# Minibinder edits against the ArsC family protein from *Leptonema illini*

The target is an ArsC family protein from *Leptonema illini*.

Target sequence: MGIRLYGYRKCGTSNKAEKLFKDAGLDYEFVDITEKAPTVAFLKKVLKQAVNPDGSRSIPLAKLANPSSTTYRELNMKEKLATLKEDELLALLASHSKMIKRPVVTDGERFTVGLNEELFEKIWIKA

Starting minibinder: GAKLYRIIVSASKVPTEDDREDLGNQIDTVKDNNYQIELVQGYLKPAPDGNYVIDFYLTGKDPTKPFSELVKKYKLRIELIQ

Computed backbone of the complex, before any changes:
Amino acid sequence: MGIRLYGYRKCGTSNKAEKLFKDAGLDYEFVDITEKAPTVAFLKKVLKQAVNPDGSRSIPLAKLANPSSTTYRELNMKEKLATLKEDELLALLASHSKMIKRPVVTDGERFTVGLNEELFEKIWIKA
Amino acid sequence: GAKLYRIIVSASKVPTEDDREDLGNQIDTVKDNNYQIELVQGYLKPAPDGNYVIDFYLTGKDPTKPFSELVKKYKLRIELIQ
């Protein structure tokens, strides 16, 4: 399975992750999440399998949400993250893809969310 | 203790909603082992003067230091709010 980078064309963090791949000479496919919204099933898999900086797996759901998005503010997602169930929260993310934290990077087996450069280097560049 | 500060950016540096969301995300991901930083909100908010602002608490001596790259890139101002 090849590497896929789920991002957004006007996102600086996505661009930085792409530059890291290009500088390392690694092939990847860019998937624009505003054109192809991730499914609830995909987001569930990301949530369970994404690697934390300490190497452990299963990230908190709050880390899958982008608090800087306009929709996050408008939906009062801070309150919803504290009160709604996981499936309800994942459905909100899938229906408002700009709320999804990016980049999400995977080769089908390994998953990272956001850009922690040290973790990104360890998982994707030096693998 | 922690003090409350405001980051201020000119609308001309973040002319679109996407630009504002992107800068907000960059600010929200700043980490520095010598500072404790907690944003009041994770997004840039319009101010009456037409600028955009984001407020944060910081424990540390220099509120500009952890944001220095962003300050240079976006010409940010950081002010103590009291």
């Amino acid at each position: 399975m090849g590497i896929r980078l789920y991002g957004y064309r006007k996102c600086g963090t996505s661009n930085k992750a792409e530059k890291l791949f290009k500088d390392a000479g690694l092939d990847y496919e860019f998937v624009d999440i505003t054109e192809k919204a991730p499914t609830v099933a995909f987001l569930k898999k990301v949530l369970k399998q994404a690697v934390n900086p300490d190497g452990s797996r299963s990230i908190p759901l709050a880390k899958l949400a982008n608090p800087s998005s306009t929709t996050y503010r408008e939906l009062n997602m801070k309150e919803k993250l504290a009160t709604l169930k996981e499936d309800e929260l994942l459905a909100l993310l899938a229906s408002h893809s700009k709320m999804i934290k990016r980049p999400v990077v995977t080769d089908g087996e390994r998953f990272t969310v956001g850009l922690n450069e040290e973790l990104f280097e360890k998982i994707w560049i030096k693998a | 203790g922690a003090k409350l500060y405001r980051i201020i950016v000119s609308a001309s540096k973040v002319p679109t909603e996407d630009d504002r969301e992107d800068l907000g995300n960059q600010i929200d991901t700043v980490k520095d082992n010598n500072y404790q930083i907690e944003l009041v909100q994770g997004y840039l908010k319009p101010a009456p003067d037409g600028n955009y602002v984001i407020d944060f608490y910081l424990t540390g001596k220099d509120p500009t230091k952890p944001f220095s790259e962003l300050v240079k890139k976006y010409k940010l101002r950081i002010e103590l709010i009291q």

All the structures here are computed models, and each verdict on binding is a prediction drawn from a score of the modeled interface, not a measurement.

## E21K

This variant ranked worse than the starting design. E21 sits on the binder's first helix. There it lay against the target's S68 and S69, hydrogen-bonded to both the side chain and the backbone of T70, and formed a salt bridge with K98. The model could not place K21 with any confidence, so its new contacts are unknown. The likely problem is charge: lysine puts a positive group where a negative one had been facing the target's own lysine. The starting design stayed the working design.

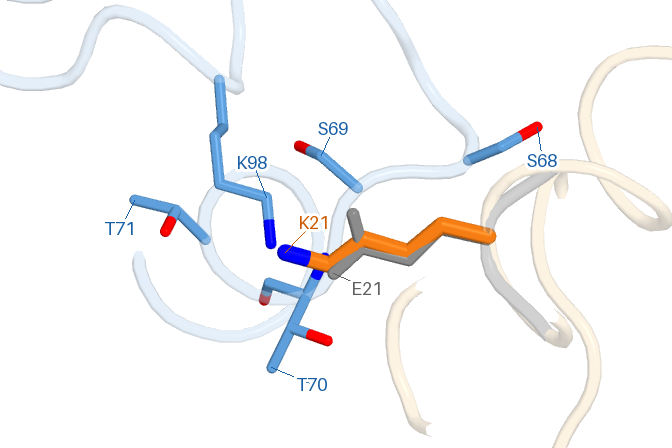
E21K laid onto the earlier design's pose, with the old side chain in gray, the new one in orange and target residues including S69, T70 and K98 in blue. These views use one predicted model apiece and draw its polar contacts as dashes; the text goes by what most predictions agree on, which may be fewer bonds.

## E21Q

With glutamine at the same helix position, predicted affinity fell. Q21 is close to glutamate in size and can still hydrogen-bond, but it has no charge, so the salt bridge with the target's K98 was no longer possible. That loss probably mattered, though the model was unsure where Q21 sits and the fate of the T70 hydrogen bonds is unclear. The edit was dropped.

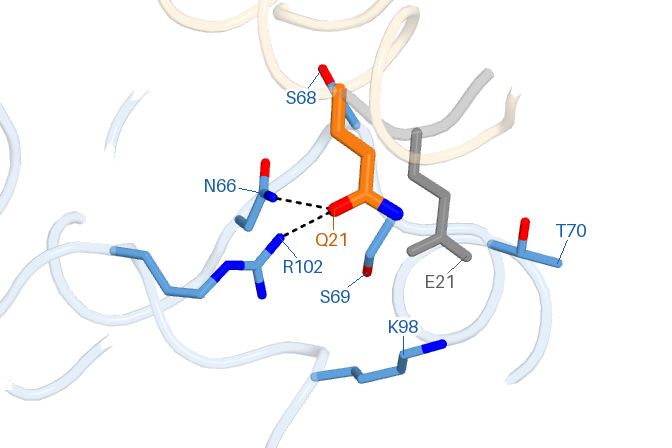
E21Q, shown with target residues including S68, S69, T70 and K98.

## D22Y

This variant was less likely to bind, by the model. D22 is the next residue along the first helix. Its side chain hydrogen-bonded to the backbone of the target's G12, and it lay against C11. Tyrosine is much larger and carries no charge, so it probably could not take over the role of a compact acid here. Its modeled position was too uncertain to say what it touched instead. The working design was still the starting one.

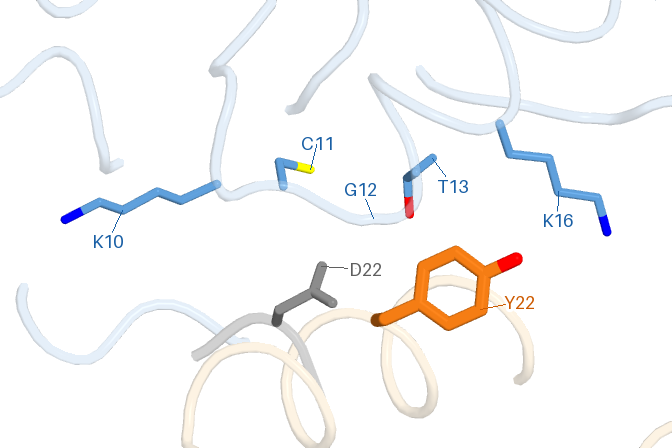
D22Y, shown with target residues K10, C11, G12, T13 and K16.

## D18E

Predicted affinity rose with this edit, and the variant became the working design. D18, also on the first helix, hydrogen-bonded to the target's Y8, touched Y8 and K10, and made salt bridges with K10 and K98. E18 kept the Y8 hydrogen bond, the contact with both residues and the salt bridge with K98, but not the one with K10.

Other contacts shifted too. Q26 now touched G12, T29 touched L115, and N33 hydrogen-bonded to E118, while the binder's E21 lost its salt bridge with K98. Glutamate has the same charge as aspartate on a longer side chain, and that extra reach may suit this lysine-rich patch, though the gains elsewhere could account for part of the rise.

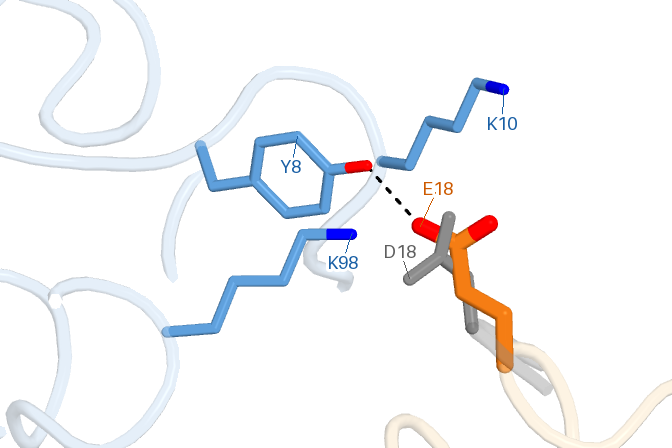
D18E, shown with target residues Y8, K10 and K98.

## K31H

Predicted affinity was essentially unchanged. K31, near the end of the first helix, had rested against the target's N116. H31 made no lasting contact with the target, and the binder's N25 lost a hydrogen bond to K101. Since the ranking held despite both losses, K31's contact was probably worth little. The edit was not carried forward.

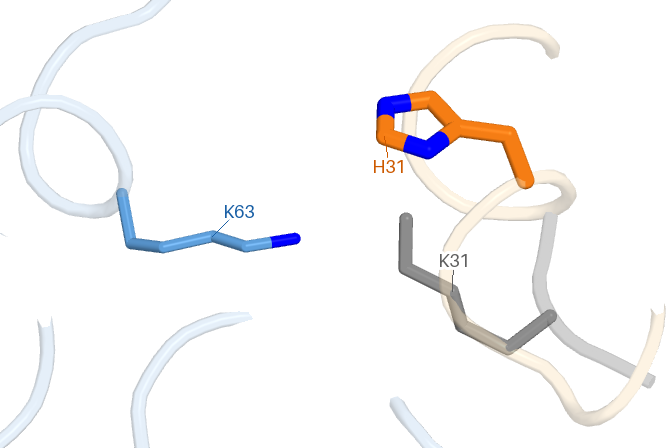
K31H, with the old binder laid onto the new pose and the target's K63 drawn.

## Y43R

This variant was far less likely to bind, by the model. Y43 is in a loop after the first helix, where its aromatic ring lay against the target's S68 and R73. Arginine lacks that ring and brings a positive charge close to R73, which is positive as well, so repulsion is a plausible cause. The model gave no reliable position for R43. The working design kept Y43.

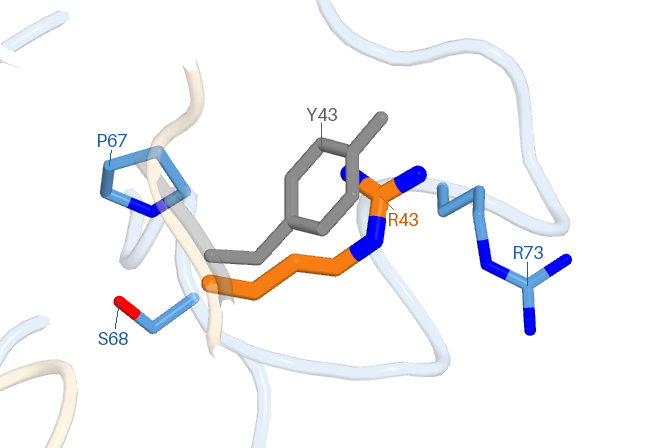
Y43R, shown with target residues P67, S68 and R73.

## E18A

Predicted affinity fell sharply. This edit cut back the glutamate that D18E had introduced. E18 had been hydrogen-bonding to the target's Y8, touching Y8 and K10, and pairing with K98. Alanine is small and uncharged, so it can make neither the side-chain hydrogen bond nor the salt bridge, which fits the size of the drop. E18 stayed.

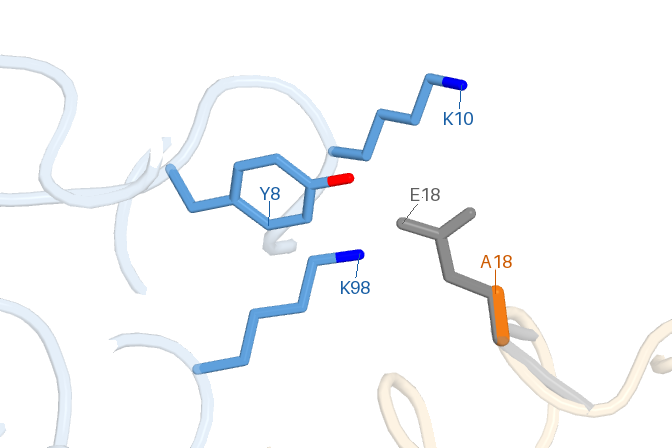
E18A laid onto the earlier design's pose, with target residues Y8, K10 and K98 drawn.

## D22V

The variant ranked far worse. At this helix position D22 was still touching the target's C11 and hydrogen-bonding to the backbone of G12. Valine is not much different in size from aspartate, but it has neither charge nor any side-chain group that can hydrogen-bond. Losing that polar character is the likely cause, even though V22's own placement was uncertain. The working design did not change.

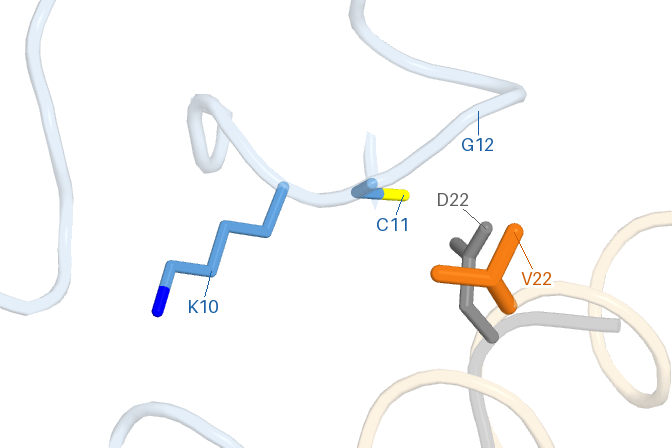
D22V, shown with target residues K10, C11 and G12.

## E21K, with E18 in place

Retried in the new working design, this edit made binding far less likely, by the model. E21 no longer had a salt bridge with the target's K98, but it still hydrogen-bonded to the side chain and backbone of T70 and lay against S68, S69 and T70. K21 again had no dependable position. Lysine cannot replace the carboxylate in those hydrogen bonds on equal terms, and its positive charge is probably unwelcome with K98 nearby. E21 was kept.

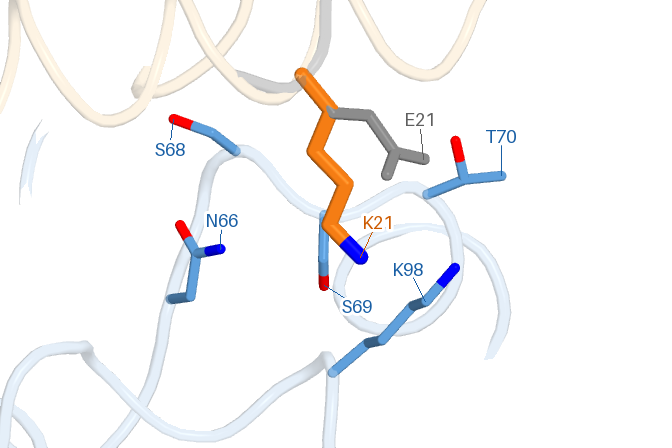
E21K in the design carrying E18, laid onto the earlier design's pose, with target residues including S68, S69, T70 and K98.

## E21R

Arginine at this position also ranked far worse. The contacts at stake were the same: the hydrogen bonds to the target's T70 and the packing against S68, S69 and T70. Arginine can form several hydrogen bonds, but it is bulky and positive, and the reversed charge is again the simplest explanation. The model was not sure where R21 would sit. The edit was set aside.

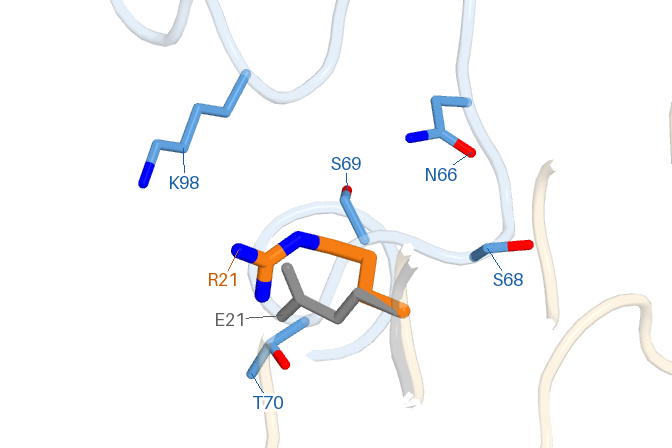
E21R laid onto the earlier design's pose, with target residues including S68, S69, T70 and K98.

## N33I

This variant ranked level with the working design. N33, at the far end of the first helix, had hydrogen-bonded to the target's E118. I33 gave that up and lay against N116 instead.

Around it, D28 came to touch P67 and D32 formed a salt bridge with K63, but K31 ended up near K63, a like charge, and E21 lost its contact with S68. These gains and losses may roughly have cancelled. N33 remained in the working design.

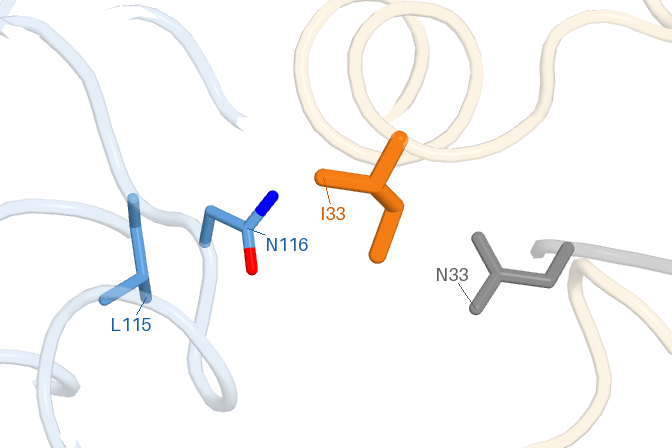
N33I, with the old binder laid onto the new pose and target residues L115 and N116 drawn.

## D32E

Predicted affinity rose by a large margin, and this variant became the working design. D32, late in the first helix, had made no lasting contact with the target. E32 formed a salt bridge with K101, and hydrogen-bonded through its side chain to the backbone of L115 and through its own backbone to N116.

Its neighbors moved as well. T29 hydrogen-bonded to T13, and N33 exchanged its hydrogen bond to E118 for one to the backbone of L115, along with contact with N116. E21 lost its contact with S68, and the binder's E69 was no longer close to the like-charged E117. The longer acid probably reaches K101 where the shorter one did not.

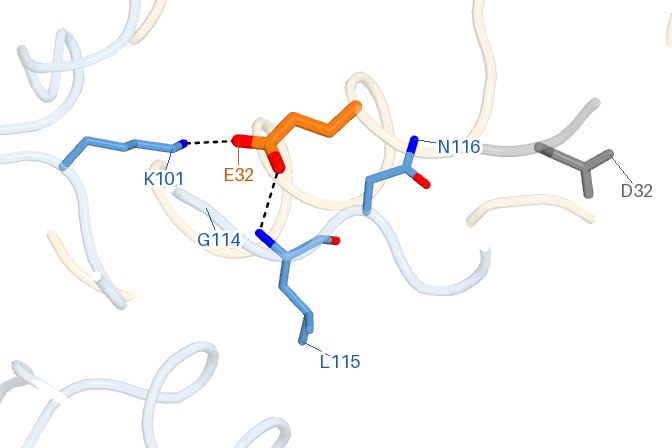
D32E, with the old binder laid onto the new pose and target residues K101, G114, L115 and N116 drawn.

## N25D

Predicted affinity barely moved. N25, midway along the first helix, hydrogen-bonded to the target's T13 through its side chain and to S68 through its backbone. D25 kept both and added a salt bridge with K101. Nearby, G24 lost its backbone hydrogen bond to S68, while E21 gained one. K101 was already paired with E32, which may be why a second acid added so little. N25 was retained.

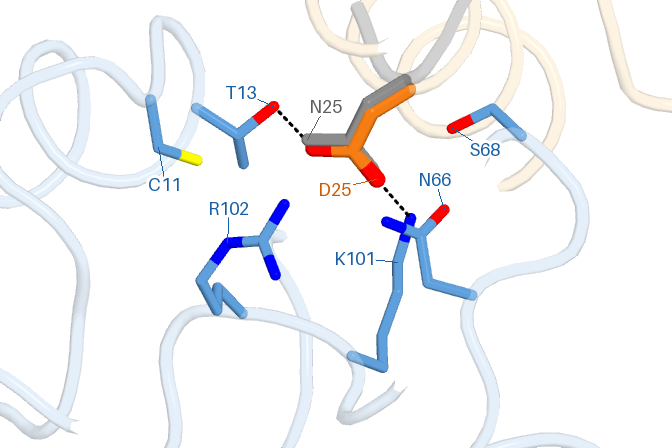
N25D, shown with target residues including T13, S68 and K101.

## T59S

The model saw no real difference here. T59 is in a loop away from the interface, and neither it nor S59 made lasting contact with the target. Such a small change, from one hydroxyl side chain to another, would not be expected to matter at that distance. The edit was not adopted.

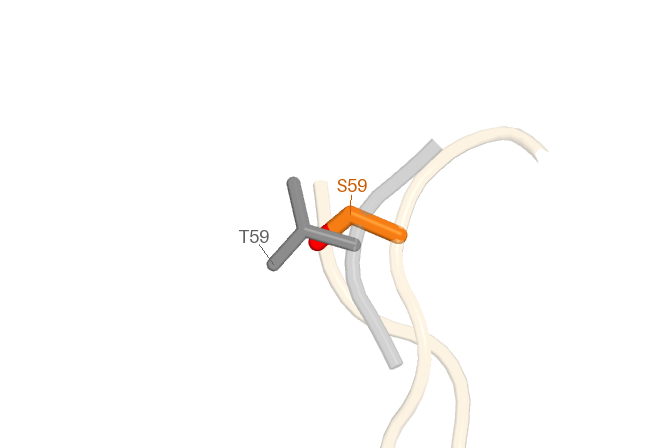
T59S, with no target residue close enough to be drawn.

## N33H

This variant ranked far worse. Since D32E, N33 had been hydrogen-bonding through its side chain to the backbone of the target's L115 and E117, and lying against N116. H33 came only marginally near those residues and made none of the hydrogen bonds.

T29 also switched its hydrogen bond from T13 to K101, while E32 gained contact with G114 and a hydrogen bond to the backbone of N116. Histidine's bulkier ring probably does not fit where asparagine did. N33I had cost nothing, but it was tried before N33 had these backbone hydrogen bonds to lose. N33 stayed.

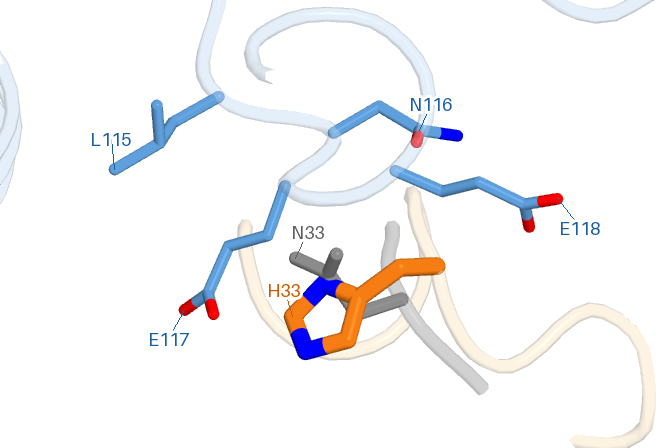
N33H, shown with target residues L115, N116, E117 and E118.

## P46K

Predicted affinity was about the same. P46 lies on the binder's second strand, out of reach of the target, and K46 made no lasting contact either. With nothing altered at the interface, a flat result is unsurprising. P46 was kept.

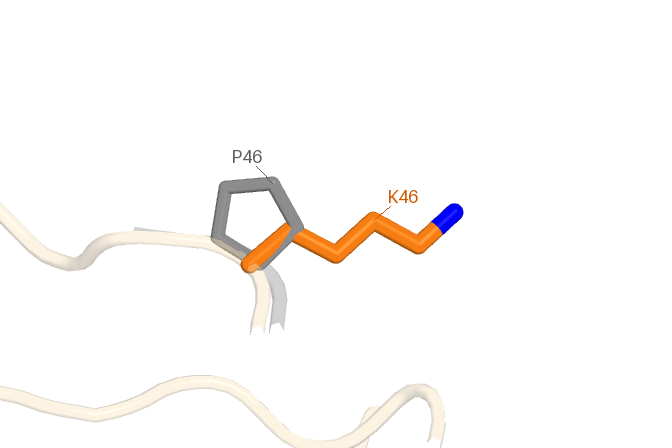
P46K, with no target residue close enough to be drawn.

## I54R

This variant was more likely to bind, by the model, and it became the working design. I54, on the third strand, had not touched the target, and R54 only grazed S68.

Elsewhere, D28 gained a hydrogen bond to S68 but lost its salt bridge with K101, E32 lost its hydrogen bond to the backbone of L115, and G42 lost its backbone hydrogen bond to S68. On balance these contacts do not explain the improvement, so its cause remains open.

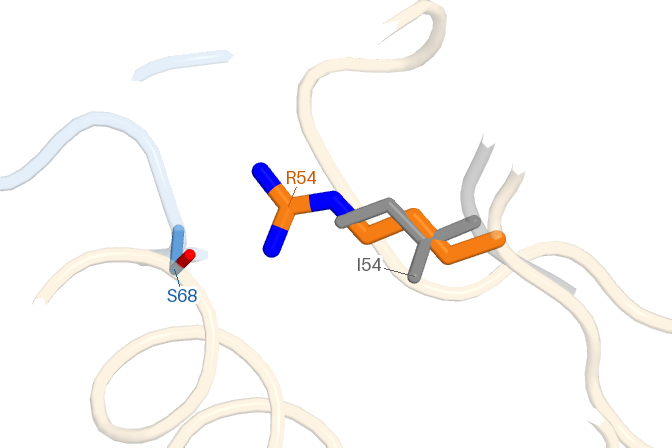
I54R, shown with the target's S68.

## D22T

Predicted affinity dropped steeply. T22 gave up the contact with the target's C11 and the hydrogen bond to the backbone of G12, and hydrogen-bonded to the backbone of K10 instead.

Some contacts appeared nearby: N25 to N66, E32 to the backbone of L115, and R54 to S68, all hydrogen bonds, while N25 lost its backbone hydrogen bond to S68. These did not make up for the change. Threonine is small and polar but uncharged, which suggests that the negative charge itself matters here. D22 was kept.

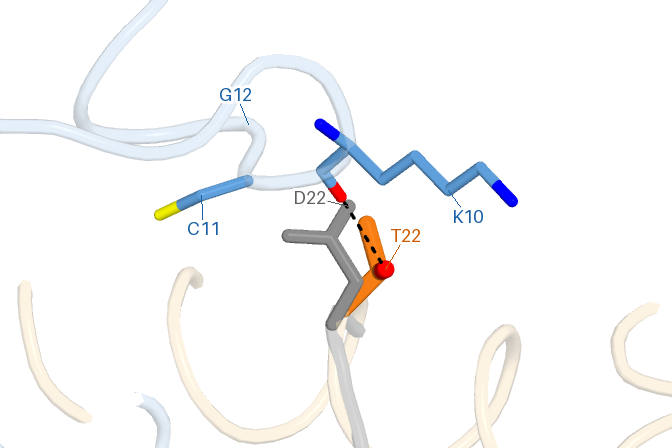
D22T, shown with target residues K10, C11 and G12.

## E79I

This variant ranked about even with the working design. E79 is on the fourth strand, and neither it nor I79 made lasting contact with the target. The only shift was at N25, which exchanged its backbone hydrogen bond to S68 for a hydrogen bond to N66. The edit was not carried forward.

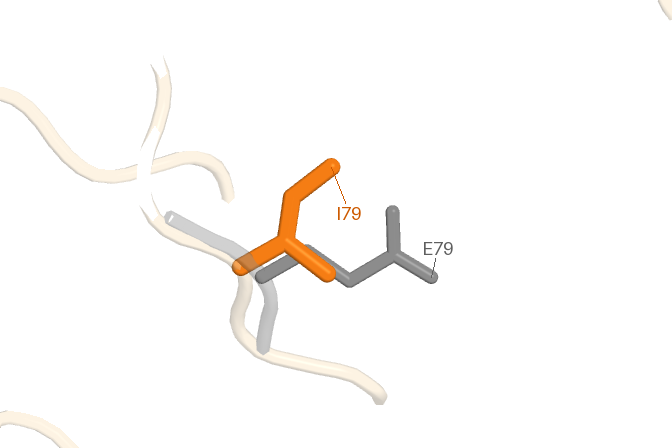
E79I, with no target residue close enough to be drawn.

## The best design

The best design is the start with D18E/D32E/I54R, and its predicted affinity is far higher than the starting design's.

Final minibinder: GAKLYRIIVSASKVPTEEDREDLGNQIDTVKENNYQIELVQGYLKPAPDGNYVRDFYLTGKDPTKPFSELVKKYKLRIELIQ

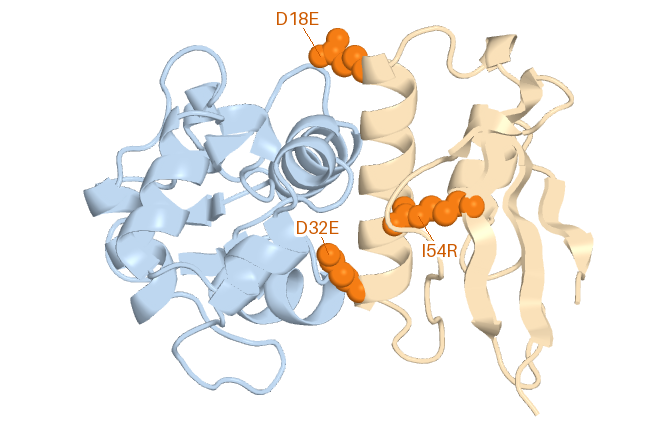
The whole final complex, with the target in pale blue, the binder in pale orange and the side chains that differ from the start as orange spheres.

## What this target wants from a binder

The predictions favor a first helix lined with acids, facing the target's lysines and the exposed backbone of its loops. Position 18 needs a negative charge, and the longer glutamate ranked better than aspartate, while alanine was far worse. Position 21 favors glutamate, beside T70 and K98: glutamine ranked worse, and lysine and arginine did no better. Position 22 favors aspartate against C11 and G12, since tyrosine, valine and threonine all lowered predicted affinity.

At position 32, glutamate is favored over aspartate, probably because it reaches K101. Asparagine suits position 33 once it bonds to the backbone of L115 and E117. Histidine was costly there, and isoleucine was neutral only in an earlier design. In the loop, Y43 is worth keeping beside R73, although arginine was the only alternative tried.

The main things to avoid are positive charge at positions 21 and 43 and the loss of the acid at 18 or 22. Adding another acid near K101, at position 25, brought no clear gain. Positions 46, 59 and 79, away from the target, had little effect when edited. I54R shows that an edit at the margin can still help in the model, but since its contacts do not explain why, it is weak ground for a general rule.